Engineer: A phenylalanine, set between a glycine and a cysteine in a strand, marks this site on the ATP phosphoribosyltransferase regulatory subunit from Lactococcus lactis subsp. cremoris. The binder is a 79-residue minibinder.

The target sequence is: MQQNPLEALTLKNTIVEIGSAAFFKRLCELSGGDAPLFSELLEKKSLSGMKAFVDKHEMRGAPRDLLLALMTTTDLPTMKKLVLATGDEKLSQALEMLEALNLPDKTAICQIHYDFAMVPAMGYYTGLMFQVYVEGVAQAVISGGRYDKLLKQFGKTTGSIGFCVHMDNVMKGLNND

The starting binder is: DDNNQYTFTWEDKNGNELTVAAPGKKKETPKGSSPKDFLKELKKEFKDELSKKILKLIYAIIKIFFGDDAEELAELLLS

A model of the two together, with the target as the first chain:
């Protein structure tokens, strides 16, 4: 079997991380009214900070288990079980949208990972978010997400996907190669 | 800094839009909306090896979200 030339040019050590703006926004609604602190803890991936947060807000049971697992759970089946235990329908719907993408764990071009603690880079994202990383560069070289367009003015019900190439970070990757 | 952004938009057969932005001069190109024109501008900023990596990253994103419908766009990006 002969490989497609595009597949032969694979982007080794490239990771695409997938998140959900709807999931994040619902988590913020459930955070007991302290969304700025909650968002900061997610951005920093602070497990100790999250433990202090759930203790401060006296969270127990399934909501506590979910928040403590956000930063370390990377597979959809495990996160779905955690969300199901909370009974929250909006969190479940957000995960169903990610599941509907039917994404593989990898392609010939990149690895695909979930990040259930992803914080939206842009407040207008409404669903899918993503960040692309290359080996040797800590910051994303591409970030983007899905958002709804102004549907009333144009009579369309379609969504839009947009992304920004972070050239400073791309340049760091070239210097490391 | 959104004021120094080059953007283009591509629409798939289902009406979903792809918009790509990168640092650069804002709107000086009357034909700067095509994916091919965007990649030509990127190549001017960086060497050929960078262009290949950027094309592969853009291709990966397009394949993830548009699947096989993106084959025509991929050919344009890699030509």

Analyst: Every structure and binding change here comes from computation, and none is an experimental observation. Each mutant is compared with the reference, the best binder so far. The first reference is the starting design, whose placement on the target is uncertain.

Engineer: Then binder F65, in helix 2, has no dependable contacts. How does binding shift, if at all, with F65Q?

Analyst: It is predicted to shift downward. The mutant has no reliable placement either, so contacts cannot explain the cost of trading a ring for a polar amide.

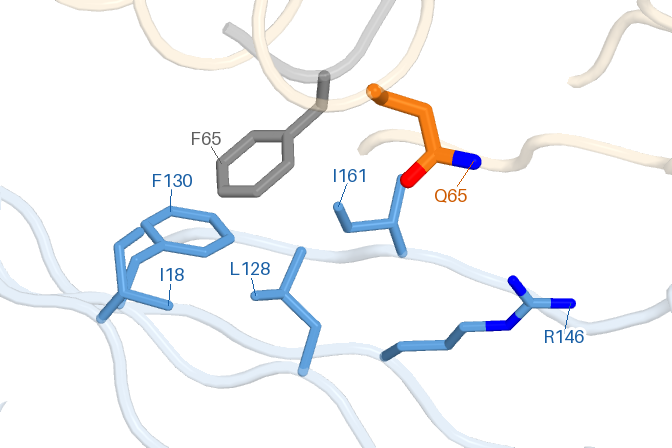
F65Q near target I18, L128, F130, R146 and I161, with the old side chain gray, the new one orange and target residues blue. Dashes in these pictures mark polar contacts in a single prediction; only those that persist from model to model count as bonds in the text.

Engineer: A21, in strand 2, also lacks a known partner. Is the binder improved by A21I?

Analyst: It appears not; predicted binding hardly changes. A larger, branched side chain leaves the docking unresolved.

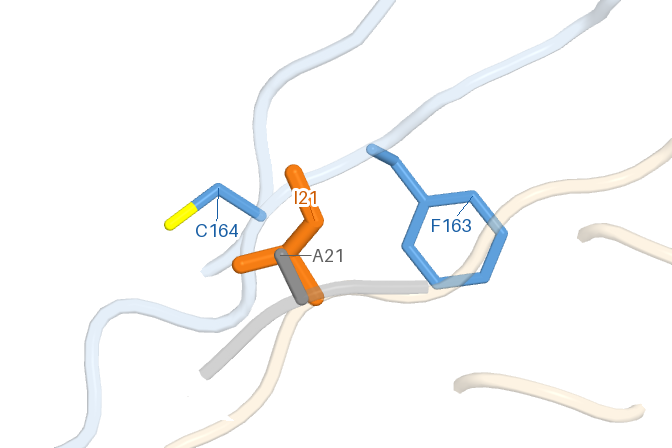
A21I with target F163 and C164.

Engineer: Back at the unplaced F65, is F65Y tolerated without loss of affinity?

Analyst: No, predicted affinity falls, and the docking stays uncertain. Glutamine and tyrosine both add a polar group, which may be unwelcome here.

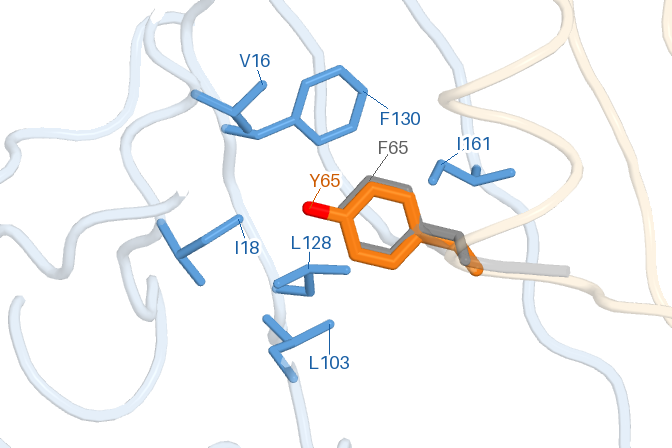
F65Y with target V16, I18, L103, L128, F130 and I161.

Engineer: Neither N14, in a loop, nor K56, in helix 2, has established contacts. True or false: N14D/K56D would outperform the reference.

Analyst: False, the two are predicted to tie. Binder D14 only grazes target T158, and D56 brushes target I109. Neither acid finds a charged partner.

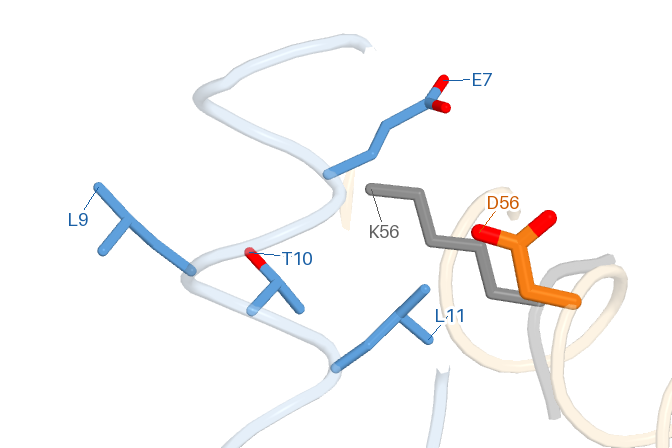
K56D with target E7, L9, T10 and L11.

Engineer: I58 in helix 2 and L78 in helix 3 have no clear partners. Is I58L/L78M harmful or helpful to the complex?

Analyst: Neither; it is modelled as roughly neutral. Both substitutions keep hydrophobic character, and the binder still has no settled position.

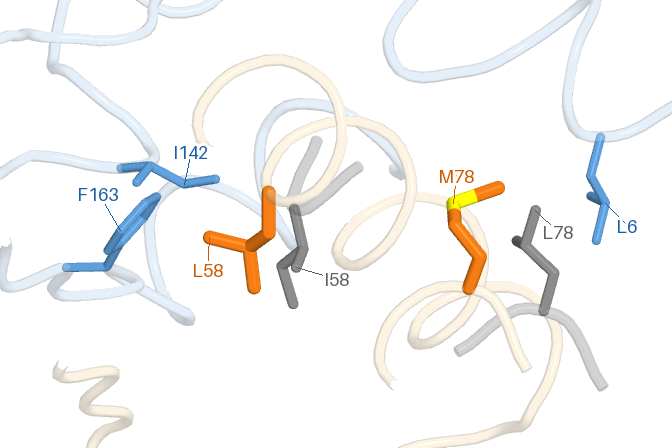
I58L/L78M with target L6, I142 and F163.

Engineer: How does binding shift with A21M/L78H, again at positions without defined contacts?

Analyst: It is not predicted to shift appreciably. Methionine at 21, like isoleucine, leaves the arrangement in doubt.

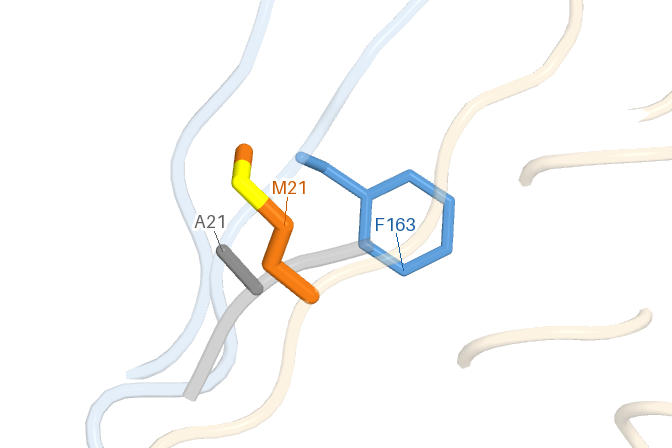
A21M with target F163.

Engineer: A21 and P23 share strand 2, and neither has a trustworthy contact. Is the binder improved by A21T/P23M?

Analyst: It appears so; predicted binding strengthens, and this becomes the reference. The binder now docks, strand against strand. The backbone of T21 hydrogen-bonds with those of target F163 and V165. M23 does the same with target V165 and M167, and rests on C164. Proline lacks a backbone NH, so replacing it plausibly allows the pairing, while threonine suits strands. Neither substitution is tested alone.

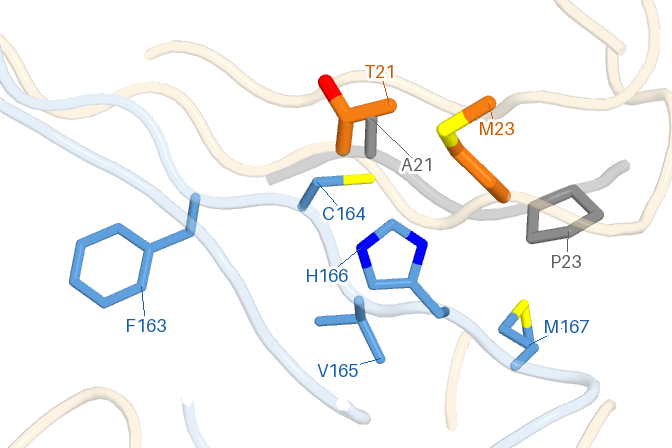
A21T/P23M with target F163, C164, V165, H166 and M167.

Engineer: In helix 2, K53 hydrogen-bonds to the backbone of target L11, and A60 just reaches target I109. Is K53E/A60L tolerated without loss of affinity?

Analyst: Yes, and predicted affinity even improves, so both substitutions are kept. E53 retains the hydrogen bond and leans on target T10, while L60 reaches target T107. Elsewhere, binder L18 meets target I161, and binder F66 meets target R146. The helix may sit more snugly, though the credit cannot be divided.

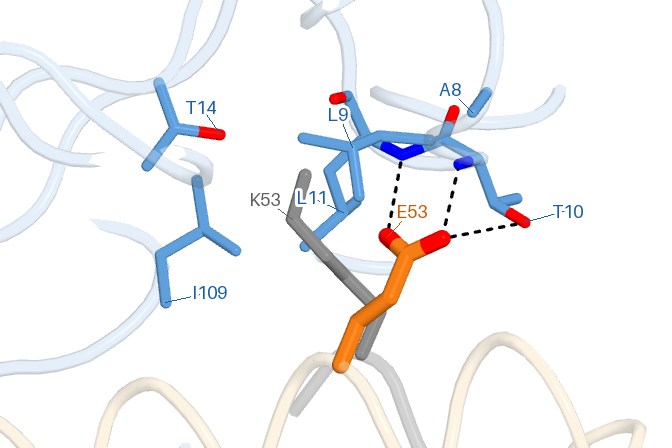
K53E with target A8, L9, T10, L11, T14 and I109.

Engineer: S79, the binder's last residue, makes no lasting contact. True or false: S79D would outperform the reference.

Analyst: False, the prediction is a tie. The aspartate also stays clear of the target, so its charge probably has little to act on.

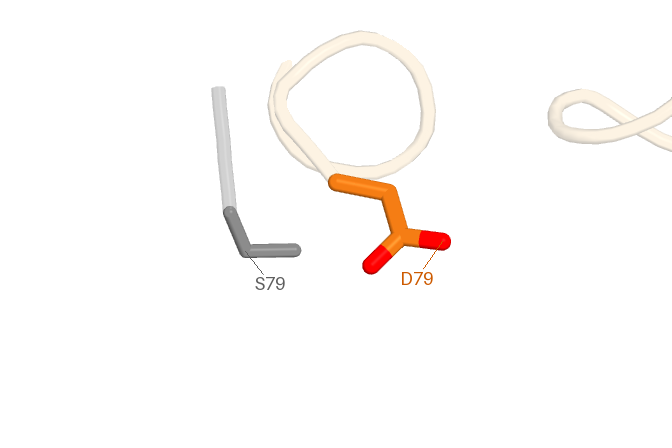
S79D, with no target residue close enough to draw.

Engineer: Binder E17 pairs its backbone with target G159 and I161, and both hydrogen-bonds to and lies against S160. L50 touches target T10, L11 and L174, and L60 touches T107. Is E17S/L50F/L60I harmful or helpful?

Analyst: Harmful, by prediction. S17 keeps the hydrogen bonds but loses the packing, and I60 adds target I109. F50 turns to target V165, M167 and V170, while binder E45 and F46 lose their hold on target M167, V170 and M171. The ring may displace its neighbours, although the other substitutions could contribute.

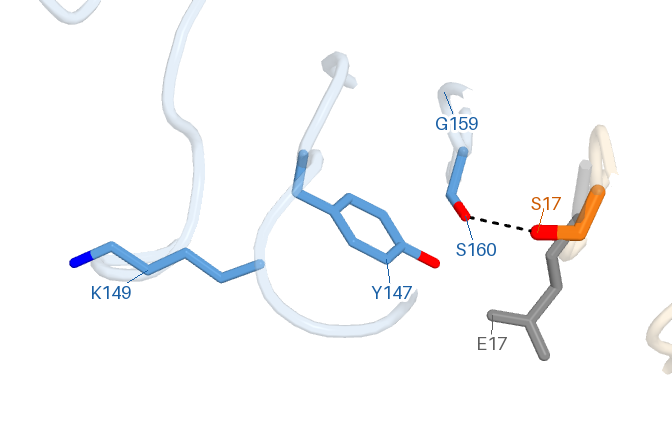
E17S with target Y147, K149, G159 and S160.

Engineer: V20, in strand 2, lies against target F163, and E45, in helix 1, against target M167. How does binding shift with V20N/E45S?

Analyst: It shifts sharply downward in the prediction, and the binder no longer docks reliably. Asparagine is a polar, poor strand former, likely ill suited to covering an aromatic ring. Shortening residue 45 may add to the damage.

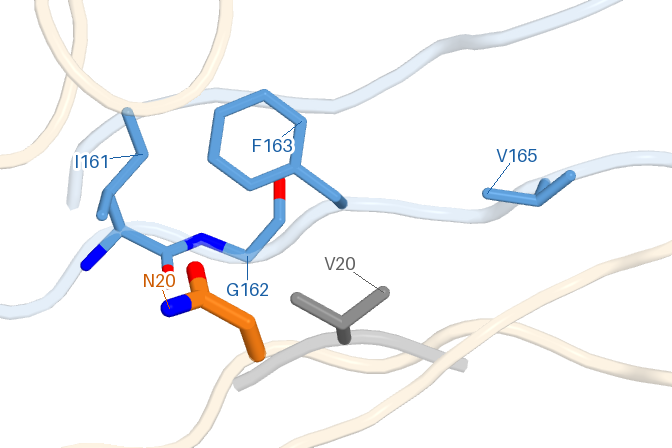
V20N, laid onto the earlier design's pose, with target I161, G162, F163 and V165.

Engineer: I62 touches that same target F163 from helix 2. Is the binder improved by I62R?

Analyst: It appears not; predicted binding worsens greatly. R62 finds no steady partner and the binder moves. Binder E45 and F46 leave target M167, V170 and M171, and new contacts from L50, E53 and I54 do not compensate. A charged group probably cannot replace the hydrophobic cover on F163.

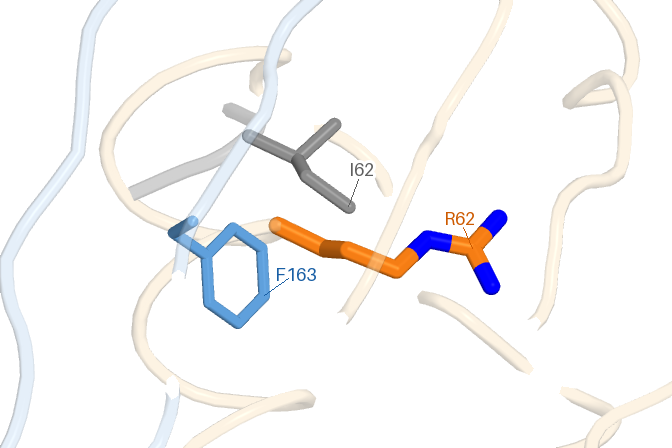
I62R with target F163.

Engineer: N16, in strand 2, hydrogen-bonds to the backbone of target G159. Is N16R tolerated without loss of affinity?

Analyst: Yes, affinity is even expected to rise, and this is the new reference. R16 trades that bond for packing on target T158. Binder E17 and T19 gain hydrogen bonds to target Y147, and E17 gains a backbone-mediated one with S160. Some contacts go, including E17's pairing with target G159 and binder L18's touch on I161. The benefit may come from this end of the strand resettling, since the arginine forms no salt bridge.

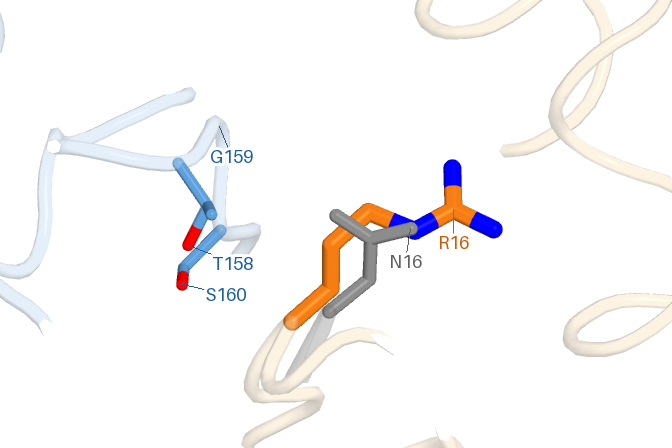
N16R with target T158, G159 and S160.

Engineer: Binder L18 touches target F163, A22 touches M167, and L57 touches T14, I109 and I142. True or false: L18I/A22F/L57F would outperform the reference.

Analyst: True, it is predicted to, and all three are carried forward. Binder I18 adds target I161, F22 adds V165, and F57 adds V16, C110 and V132. Binder M23 and L42 give up target C164 and M167, respectively. The new side chains seem to fill hydrophobic space better, but none is isolated as the cause.

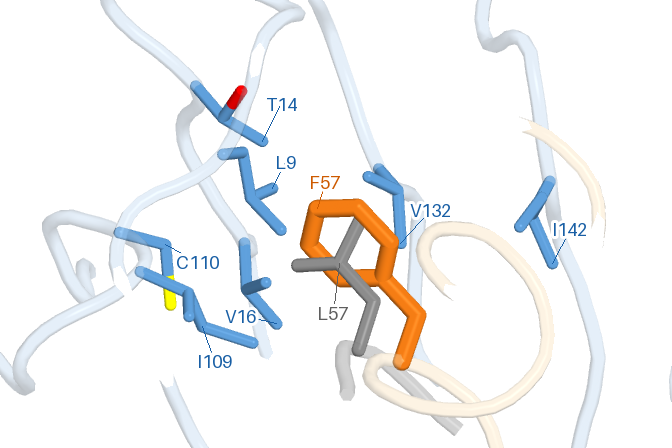
L57F with target L9, T14, V16, I109, C110, V132 and I142.

Engineer: Binder F65 now nestles among target I18, L128, M129, F130 and I161, while A74, in helix 3, has no regular contact. Is F65L/A74I harmful or helpful?

Analyst: Neither; it is predicted to be about neutral, so the reference stands. L65 keeps target L128 and F130, loses the others, and gains packing and a backbone hydrogen bond with R146. I74 stays off the target. A nonpolar side chain without a ring apparently can serve at 65.

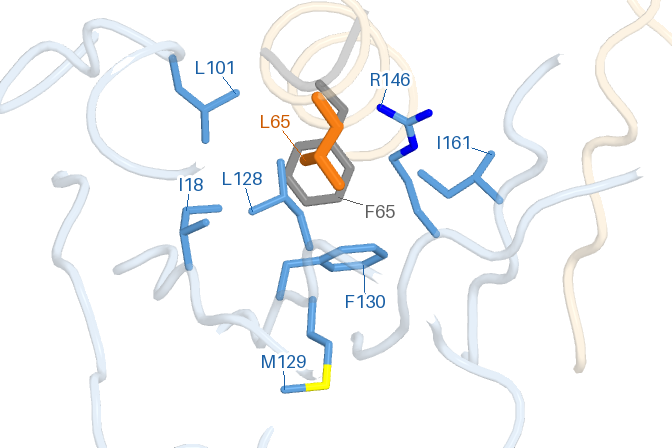
F65L with target I18, L101, L128, M129, F130, R146 and I161.

Engineer: I64, in helix 2, sits against target L101 and L103. How does binding shift with I64Y?

Analyst: The computed shift is downward. Y64 abandons the leucines for a hydrogen bond to target E7, and the binder repositions. Its R16 gains contacts along target G159 to I161, but L50 and E53 lose target L11, and F57 loses target V16. The new bond seems a poor exchange for a well-seated helix.

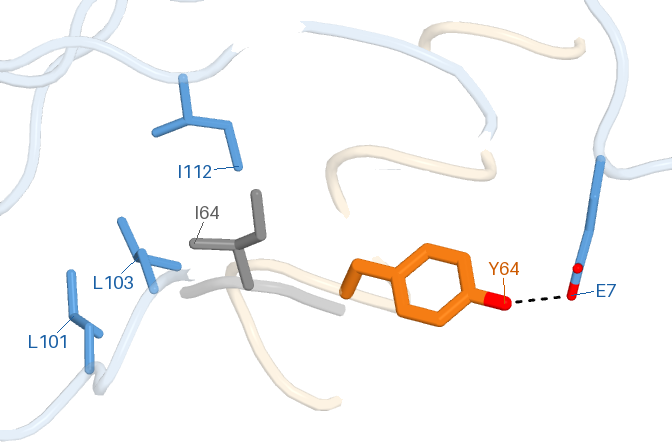
I64Y with target E7, L101, L103 and I112.

Engineer: Binder R16 now lies on target G159, L50 on L11 and L174, and F57 in the pocket including V16, C110 and V132. Is the binder improved by R16E/L50S/F57M?

Analyst: It appears not; predicted binding is much weaker, even though E16 forms a salt bridge with target R146. S50 scarcely reaches target L174, and M57 keeps only I142 of the old pocket, adding L11 and V141. Binder E17 loses its bonds to target Y147 and S160, and binder I18 leaves F163. Lost hydrophobic packing probably outweighs the salt bridge and scattered new contacts, though no single substitution can be blamed.

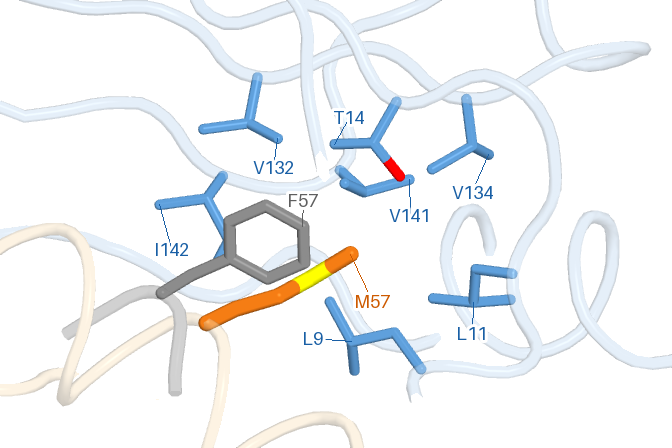
F57M with target L9, L11, T14, V132, V134, V141 and I142.

Engineer: I61, in helix 2, touches target F130 and F163, and F65 occupies its patch around target L128. Is I61V/F65Y tolerated without loss of affinity?

Analyst: No, predicted affinity drops steeply. V61 keeps both partners with a smaller side chain. Y65 hydrogen-bonds to target R146 but leaves target I18, M129 and F130. Binder F57 also loses target V16, and F66 loses R146. The hydroxyl may draw the ring out of its patch, consistent with the earlier setback from F65Y alone, but valine may share responsibility.

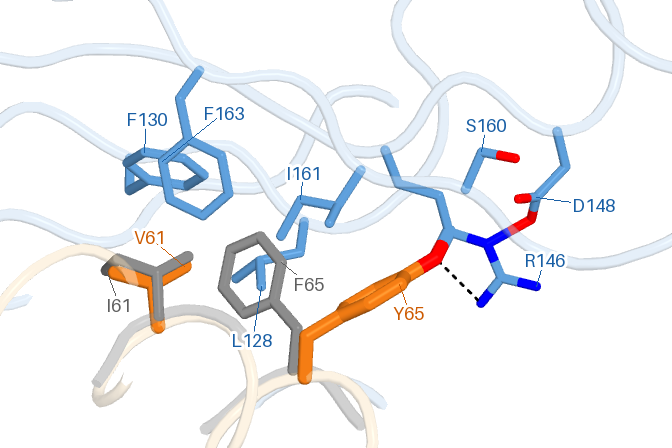
I61V/F65Y with target L128, F130, R146, D148, S160, I161 and F163.

Engineer: Which design is best overall, then?

Analyst: The one carrying N16R/L18I/A21T/A22F/P23M/K53E/L57F/A60L. It is predicted to bind far better than the start, with a confidently modelled interface.

Its sequence is: DDNNQYTFTWEDKNGREITVTFMGKKKETPKGSSPKDFLKELKKEFKDELSKEILKFIYLIIKIFFGDDAEELAELLLS

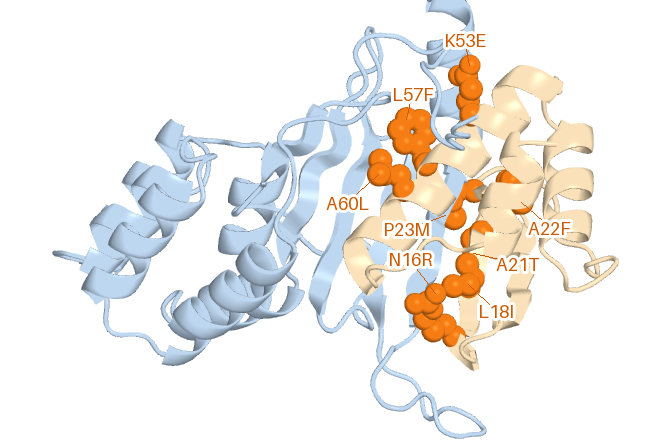
The final complex, with the target pale blue, the binder pale orange and side chains that differ from the start as orange spheres.

Engineer: What does this target want from a binder?

Analyst: The predictions favor a paired strand with a hydrophobic helix beside it. Binder residues 17, 19, 21 and 23 make backbone hydrogen bonds along target I161 to M167, so that stretch needs strand-compatible residues, apparently without proline at 23. Binder I18, V20, I58, I61 and I62 surround target F163, favoring aliphatic side chains, while F22 covers target V165 and M167.

Along the helix, the favored choices are leucine at 50, phenylalanine at 57, isoleucine at 64, and phenylalanine or leucine at 65. Polar residues suit the margins: arginine at 16, glutamate at 53 by target T10, and glutamate at 17, which bonds to target Y147 and forms a salt bridge with K149.

The predictions argue against polar or charged groups over target F163, tyrosine at binder 64 or 65, and giving up hydrophobic packing to gain a hydrogen bond or salt bridge.